Antibody Fv variants against a DUF3052 domain-containing protein

The target is a DUF3052 domain-containing protein from Alphaproteobacteria: MRTSSPAGYSGRPLVAKLGFKPGWSVRAINPPPHYADLMAEAVDIRFDPDARDADAAHLFLHGPEPLAEVAATEIAHLRPGGMLWLSWAKKSSPRHAGITEDLLRAEVLPLGWVDVKVCAVDADWSGLKFLRRRG

The starting Fv, numbered sequentially along each chain, is: VH: EVQLVESGGGLVQPGRSLRLSCAASGFTLTILWSNWVRQAPGKGLEWVSGISGNRGSTSYADSVQGRFTISRDNGKNSLYLQMNSLRAEDTALYFCAKYVAEVGGVTKNYVWGQGTMVTVSS VL: QSELTQPRSVSGSPGQSVTISCTGSSSNIGIYNLVHWYQQHPGKAPKLLISGVSIRASGVPDRFSGSKSGNTASLTISGLQAEDEADYYCQSTDYSSSRSVFGTGTDVTVL

Structure prediction before any mutation:
């Protein structure tokens, strides 16, 4: 029985909450040192910050500037139909750096991507999922 | 096609002012950071100033802080650099440059103008 | 830091490979993938070659490639050709100061 659960209320593994699927490559960019523990229940997923045409990117933001350019850069490494998760430190975390959900929207929506889901990544980090806006 | 065209350069005496303009076509300036970059004769590229497309946040190199002001006019699709208290070391070819992300993630994504020459000399 | 460090010059014969390093810090090259490379021929505006560490700009041949490790980014030109003789600059953003930063520039000579 696998029991390494991430922090959170749902009891689902974090990899499932993020929507990562077997066979995928995922670019984890500037993750916290314990990211591998958070992803311990991943099955057949390659976490490779250098992956080309990746299925997803999980970008950890440590300050607000220049957020849109960093996001656009990671978007460029995704396959068509890939997803972008942006993570920031919660207000309750000592790592909080003034990033809010509204700031993420303000910086990313103009790139033609829309937020579709929020989740807790762990006790310190939240995540917001973006997908390319249709048409 | 995406183009940036700089204007407003010229010969001026130290202590005087110039205002540079950068007209954009084929895209809007409102999405990502717009920048002024300069190149003194025979020297490398030096970033001067930037303004974010979305929030209007500004940033300046130490060498120009307090003397130069970047601004934009979204209605005219234009970027400006007000240069006050000019010094001989400000002599350079001034480029505007902008990171432009295309929808769909394919990057043609840092567009440069051809530059406008500023010469500061007595 | 107001500059990224590049070698002053590199040279190679036609058909060889050259690599240009671009060294910064954990507050710029080391934190994200906002690293770009430009080619500049004499009297011309710079031209984007590589964005985001490794993404070639439209029309750039696949003999240009980019990578990074830690605080150092690299541009490799394989199969060197005469038209590759130019100046090359890297660029990143310093997130501690919110300032863009260029490399010192590298003069590539084709022998």
């Amino acid at each position: 029985m696998r029991t390494s659960s991430p922090a959170g209320y749902s009891g689902r593994p974090l990899v499932a909450k993020l929507g990562f699927k077997p066979g995928w490559s995922v670019r984890a960019i500037n993750p916290p040192p314990h990211y591998a523990d958070l992803m311990a229940e991943a099955v057949d997923i390659r976490f490779d910050p250098d992956a080309r045409d990746a299925d997803a990117a999980h970008l950890f933001l440590h300050g607000p500037e220049p957020l849109a350019e960093v996001a656009a850069t990671e978007i460029a490494h995704l396959r068509p139909g890939g997803m972008l998760w942006l993570s920031w430190a919660k207000k309750s975390s000592p790592r909080h750096a003034g990033i809010t959900e509204d700031l993420l929207r303000a910086e990313v929506l103009p790139l033609g991507w829309v937020d579709v889901k929020v989740c807790a990544v762990d006790a310190d980090w939240s995540g917001l999922k973006f997908l390319r806006r249709r048409g | 096609e995406v183009q940036l065209v700089e204007s407003g350069g010229g010969l001026v005496q130290p202590g005087r002012s110039l205002r540079l303009s950068c007209a954009a076509s084929g895209f809007t300036l409102t999405i990502l950071w717009s920048n002024w970059v300069r190149q003194a004769p025979g020297k490398g590229l030096e970033w001067v100033s930037g303004i974010s497309g979305n929030r209007g946040s500004t940033s300046y190199a130490d060498s120009v802080q307090g003397r130069f002001t970047i601004s934009r006019d979204n209605g005219k699709n234009s970027l400006y650099l007000q240069m006050n208290s000019l010094r001989a070391e400000d002599t350079a070819l001034y480029f505007c440059a902008k990171y432009v992300a295309e929808v769909g993630g394919v990057t043609k994504n840092y567009v440069w103008g051809q530059g406008t020459m500023v010469t500061v000399s007595s | 830091q107001s500059e990224l460090t590049q070698p002053r010059s590199v040279s190679g014969s036609p058909g060889q490979s050259v690599t240009i390093s671009c060294t910064g810090s954990s507050s710029n090259i080391g934190i994200y993938n906002l690293v770009h490379w430009y080619q500049q021929h004499p009297g011309k505006a710079p031209k984007l070659l590589i964005s985001g560490v490794s993404i070639r700009a439209s029309g750039v041949p696949d003999r240009f490639s980019g990578s990074k490790s830690g605080n150092t980014a690299s541009l490799t030109i394989s199969g060197l050709q005469a038209e590759d003789e130019a100046d090359y600059y890297c660029q990143s953003t310093d997130y501690s100061s919110s300032r863009s930063v260029f490399g010192t520039g590298t003069d590539v000579t084709v022998l």

Every structure and binding outcome here comes from computational prediction rather than measurement.

1. The first mutant carries heavy p.Tyr99Val in CDR-H3, where the tyrosine rests against target Glu69. In silico it is on a par with the starting design, which remains the reference. Valine makes no lasting target contact, and heavy Asn54 trades a hydrogen bond to target Ala106 for one to Glu107. The ring's packing appears to be dispensable.

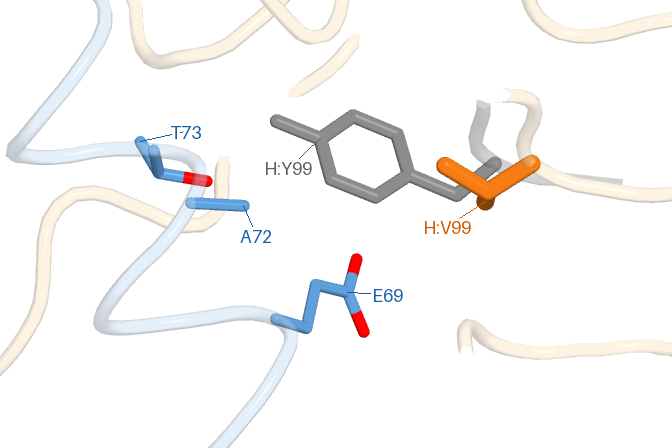
Heavy p.Tyr99Val is shown near target Glu69, Ala72 and Thr73, with the old side chain gray, the new one orange and target residues blue. Throughout, dashed lines are the polar contacts of just the one model drawn; the text goes by what most predictions agree on, which may be fewer bonds.

2. Heavy p.Ile31Leu in CDR-H1 is paired with light p.Asn33Ser in CDR-L1. The isoleucine only grazes target Pro110 and Leu111, while the asparagine hydrogen-bonds to target Glu74. This mutant underperforms the reference by a wide margin in silico, and its placement on the target is uncertain. Serine may be too short to reach Glu74, but the effects of the two mutations cannot be separated.

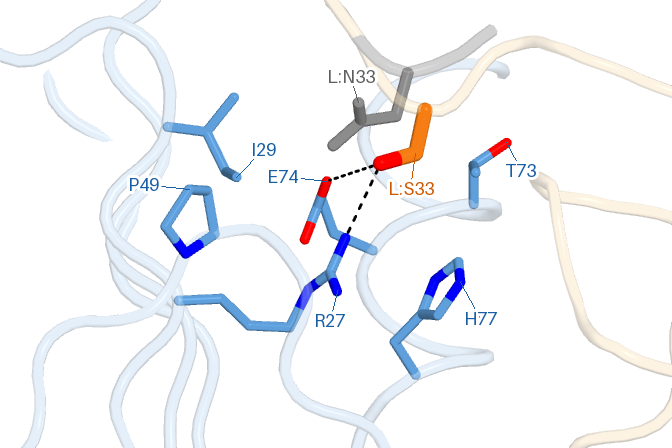
Light p.Asn33Ser is shown with target residues including Thr73, Glu74 and His77.

3. Light p.Tyr32Ser replaces a CDR-L1 tyrosine that lies against target Leu59 and Val70 and hydrogen-bonds to the backbone of target His62. In silico, the mutant underperforms badly. No reliable complex emerges, so new contacts cannot be assigned. Serine keeps a hydroxyl, but probably cannot span the gap between the strand bearing Leu59 and the helix bearing Val70.

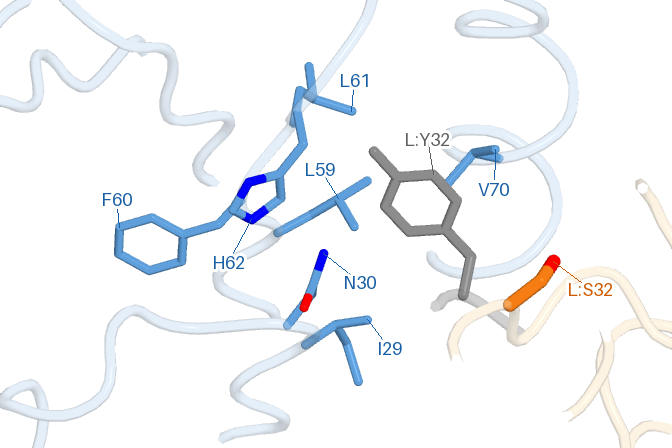
Light p.Tyr32Ser is laid onto the reference pose near target Leu59, His62 and Val70.

4. With light p.Tyr32Pro, proline takes the same tyrosine's place beside target Leu59, His62 and Val70. This mutant also underperforms severely in silico and has no dependable binding geometry. Although nonpolar, proline has little reach and cannot donate a hydrogen bond. Its constrained backbone may also distort the loop.

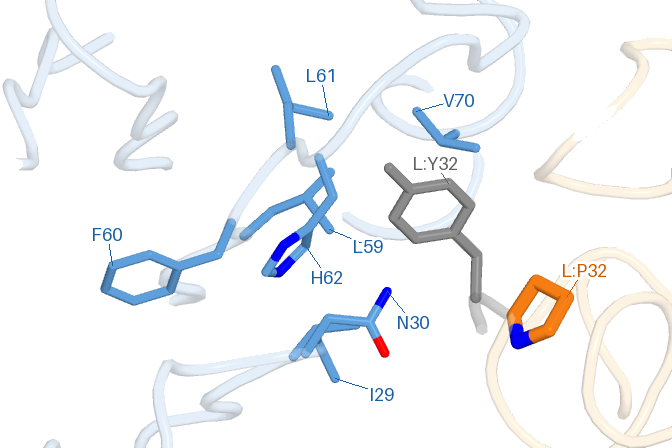
Light p.Tyr32Pro appears with target residues including Leu59, His62 and Val70.

5. Light p.Tyr32Phe keeps the ring that meets target Leu59 and Val70 and removes the hydroxyl, the likely partner of the target His62 backbone. The mutant greatly underperforms in silico. Phenylalanine still touches Leu59 and Val70 and adds target Asn30 and Glu65, but the His62 bond is gone. So are the hydrogen bonds from heavy Ser57 to target Glu65 and from heavy Gly104 to target Arg132. Aromatic packing alone seems insufficient, perhaps because the hydroxyl helps set the orientation of the whole Fv.

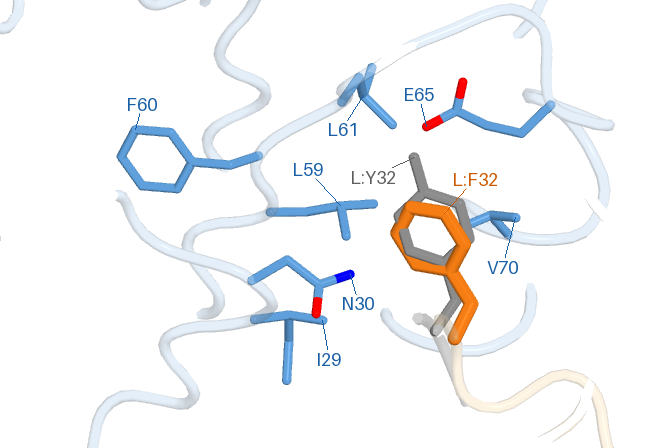
Light p.Tyr32Phe is drawn near target Asn30, Leu59, Glu65 and Val70.

6. Heavy p.Thr30Ile alters a CDR-H1 threonine that has no consistent contact with the target. The mutant outperforms the reference in silico and takes its place. Isoleucine settles against target Leu111, plausibly burying nonpolar surface that the smaller, more polar threonine leaves exposed. Other shifts may contribute: heavy Lys108 now reaches target Ala72 and light Leu34 reaches target Thr73, while heavy Leu32 leaves target Ala68 and heavy Trp33 loses its backbone hydrogen bond to target Glu69.

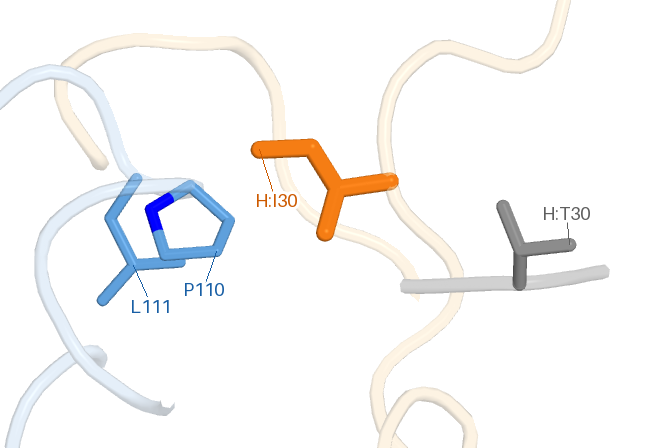
Heavy p.Thr30Ile is shown beside target Pro110 and Leu111, with the old binder laid onto the new pose.

7. Light p.Gly52His adds a side chain in CDR-L2, where the glycine backbone hydrogen-bonds to target His77. Against the new reference, it underperforms sharply in silico, and the complex cannot be modelled with confidence. Glycine probably lets the loop approach the target helix closely, whereas an imidazole ring may crowd it or force a different backbone shape.

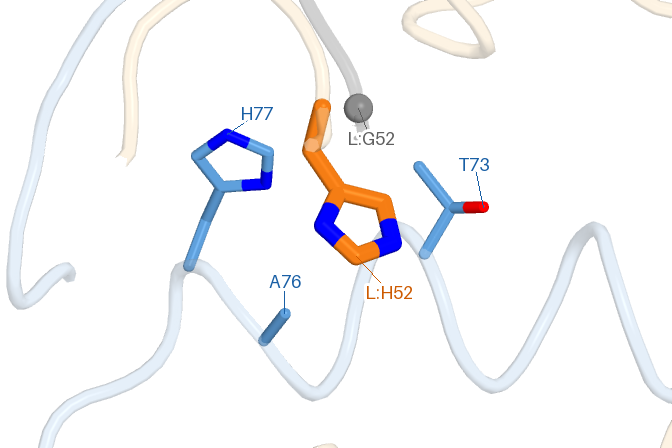
Light p.Gly52His appears with target Thr73, Ala76 and His77.

8. Light p.Leu34Asn changes a CDR-L1 leucine nestled among target Pro66, Glu69, Val70 and Thr73. The result is marked underperformance in silico, with no trustworthy pose to inspect. Because the two side chains are similar in size, polarity is the likelier cause: burying an amide is costly unless it finds hydrogen-bond partners to replace water.

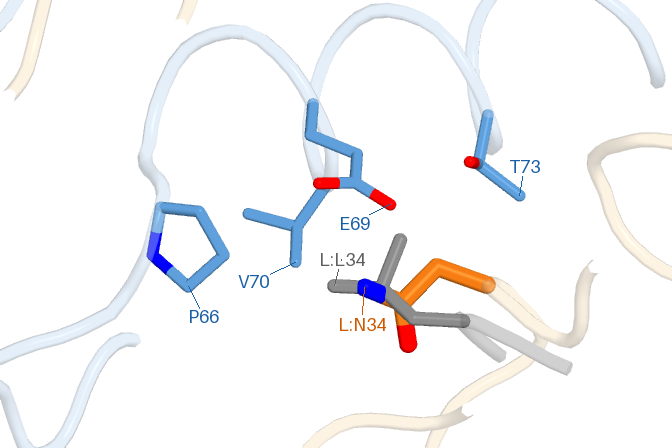
Light p.Leu34Asn is shown among target Pro66, Glu69, Val70 and Thr73.

9. Light p.Ile31Phe replaces a CDR-L1 isoleucine that touches target Asn30 and His62. In silico this mutant outperforms the reference, so the mutation is carried forward alongside heavy p.Thr30Ile. Phenylalanine keeps both contacts and gains a hydrogen bond from its backbone to Asn30, although heavy Arg55 loses a salt bridge to target Glu107. A flat ring may fit these two target loop residues better than a branched side chain does.

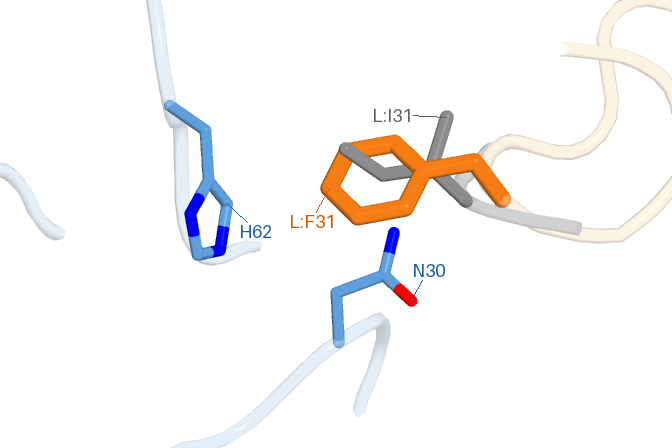
Light p.Ile31Phe is drawn with target Asn30 and His62.

10. Heavy p.Tyr99Thr returns to the tyrosine that leans on target Glu69. The mutant comes out about level in silico, and the reference keeps tyrosine. Threonine both touches Glu69 and hydrogen-bonds to it. That bond may merely replace one to water, and the similar result with valine suggests a tolerant position.

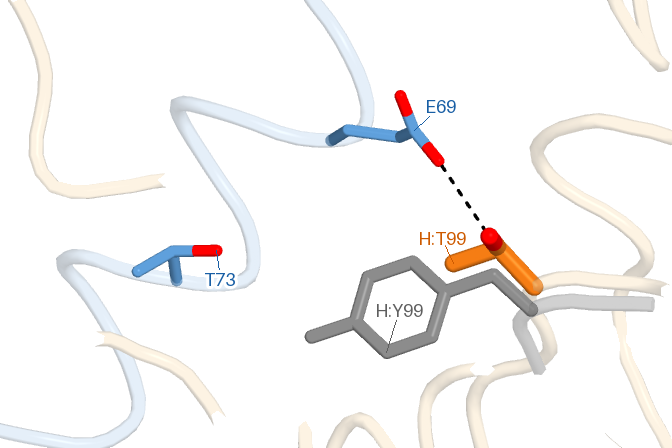
Heavy p.Tyr99Thr appears beside target Glu69 and Thr73.

11. Light p.Asn33His changes only the asparagine that hydrogen-bonds to target Glu74. It underperforms heavily in silico, leaving the binding mode unresolved. Histidine can also donate a hydrogen bond, but its ring is bulkier and places the donor differently, so the site probably depends on asparagine's size and geometry.

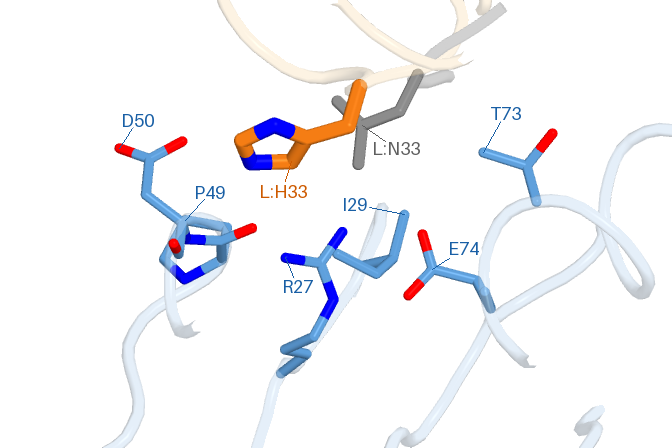
Light p.Asn33His is shown with target residues including Arg27, Ile29 and Glu74.

12. Light p.Tyr32Gly removes the entire side chain that meets target Leu59, Val70 and the His62 backbone. In silico the mutant underperforms by a large margin and yields no convincing complex. Glycine offers neither ring nor hydroxyl and may loosen the loop. Taken with serine, proline and phenylalanine, it suggests that both parts of tyrosine are needed.

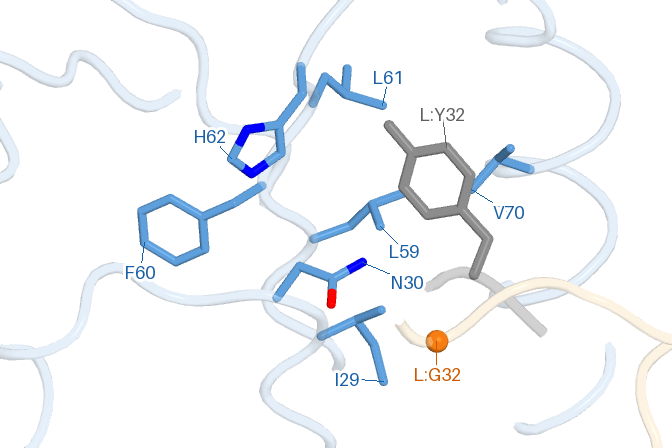
Light p.Tyr32Gly is laid onto the reference pose near target Leu59, His62 and Val70.

13. This mutant combines heavy p.Asn54Thr with light p.Tyr32Gly. The CDR-H2 asparagine hydrogen-bonds to the target Ala106 backbone and touches Glu107, while the tyrosine engages target Leu59, His62 and Val70. The pair strongly underperforms in silico, with no reliable placement. Light p.Tyr32Gly causes a large drop by itself, so little can be learned about the threonine except that it does not compensate.

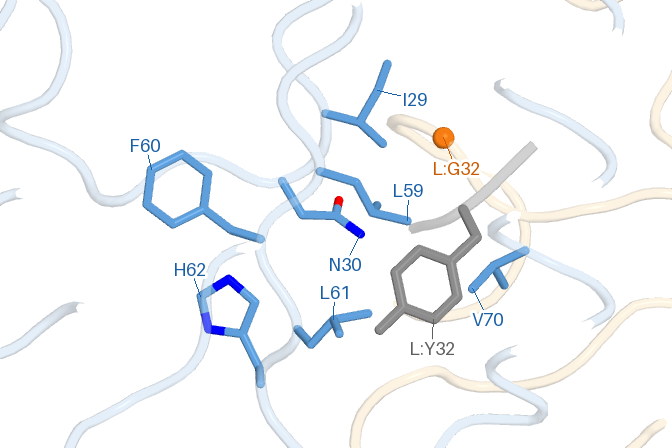
The double mutant's light p.Tyr32Gly is shown near target Leu59, His62 and Val70.

14. Heavy p.Arg55Phe replaces a CDR-H2 arginine that forms a salt bridge with target Glu65 and lies along target Leu103 and Glu107. The mutant underperforms in silico. Phenylalanine keeps the Leu103 contact and adds target Ala106, but loses both glutamates. Arginine likely suits this mixed surface because its hydrocarbon stem can pack while its charged tip pairs with an acid.

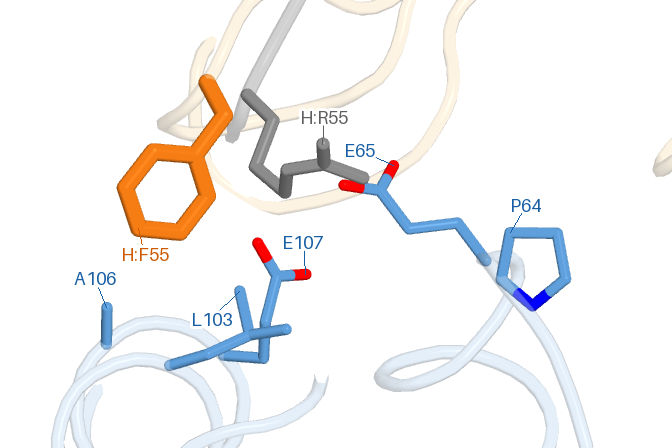
Heavy p.Arg55Phe is drawn near target Glu65, Leu103, Ala106 and Glu107.

15. Heavy p.Val103Ala trims a CDR-H3 valine that just brushes target Leu111 and Gly112. Performance in silico is essentially unchanged, and the reference stands. Alanine retains a glancing contact with Leu111, suggesting that valine's extra carbons bury little surface.

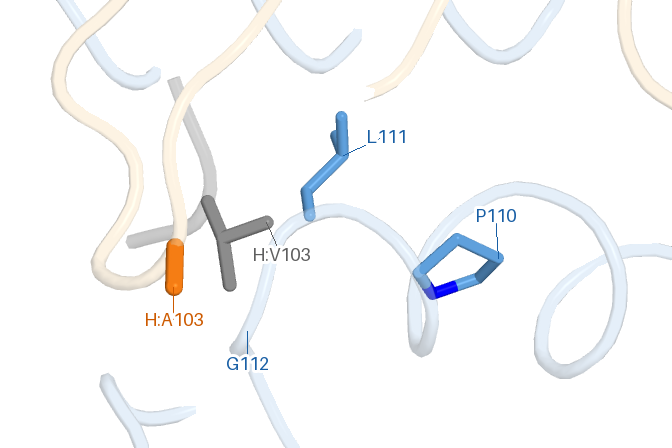
Heavy p.Val103Ala appears with target Pro110, Leu111 and Gly112.

16. Heavy p.Trp33Lys in CDR-H1 comes with heavy p.Lys108Leu in CDR-H3. The tryptophan covers target Pro66 and Glu69, and the original lysine touches target Ala72. The double mutant outperforms in silico and becomes the reference. Heavy Lys33 lies against Glu69 and forms a salt bridge with it, while heavy Leu108 spans target Ala72 and Ala76. Heavy Leu32 also gains contacts with target Ala68 and Ala72, and heavy Ser52 hydrogen-bonds to target Glu65. Each mutation plausibly suits its part of the helix, one through charge and the other through hydrophobic packing, but neither is tested alone, so the gain belongs to the pair.

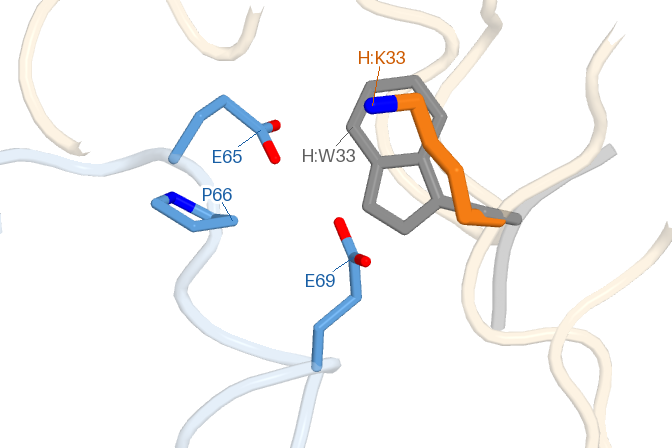
Heavy p.Trp33Lys is shown with target Glu65, Pro66 and Glu69.

The best design overall carries heavy p.Thr30Ile, p.Trp33Lys and p.Lys108Leu together with light p.Ile31Phe. It far outperforms the start in silico, and its interface is predicted with confidence.

Its sequence is: VH: EVQLVESGGGLVQPGRSLRLSCAASGFTLIILKSNWVRQAPGKGLEWVSGISGNRGSTSYADSVQGRFTISRDNGKNSLYLQMNSLRAEDTALYFCAKYVAEVGGVTLNYVWGQGTMVTVSS VL: QSELTQPRSVSGSPGQSVTISCTGSSSNIGFYNLVHWYQQHPGKAPKLLISGVSIRASGVPDRFSGSKSGNTASLTISGLQAEDEADYYCQSTDYSSSRSVFGTGTDVTVL

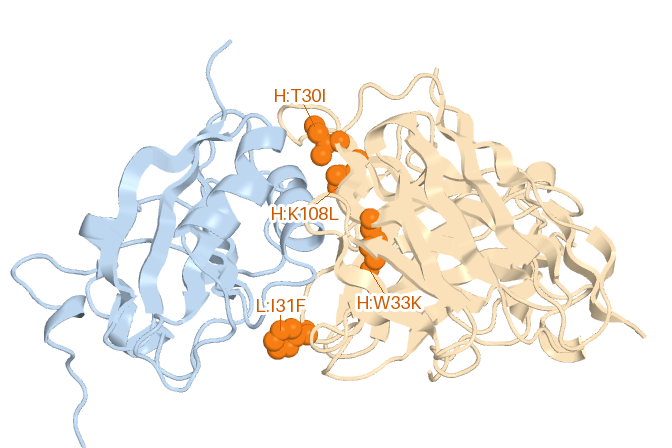
The whole final complex is shown with the target pale blue, the binder pale orange and side chains that differ from the start as orange spheres.

The predictions favor a binder that grips the target helix running from Ala68 to His77 with both chains. The light chain looks the most demanding. Its preferred residues are Tyr32 to join target Leu59, Val70 and the His62 backbone, Asn33 to hydrogen-bond to target Glu74, nonpolar Leu34 over target Pro66 and Val70, and compact Gly52 beside target His77. An aromatic light Phe31 is favored against target Asn30 and His62.

On the heavy chain, the predictions favor positive charge opposite the target's glutamates and aliphatic side chains on its nonpolar patches. That means Arg55 for target Glu65, Ile30 for target Pro110 and Leu111, and, as a pair, Lys33 for target Glu69 with Leu108 for target Ala72 and Ala76. Heavy positions 99 and 103 accept smaller residues without clear gain or loss. For predicted binding, the changes to avoid are replacing light Tyr32, even with phenylalanine, adding bulk at light Asn33 or Gly52, making light Leu34 polar, and exchanging the charge of heavy Arg55 for a nonpolar ring.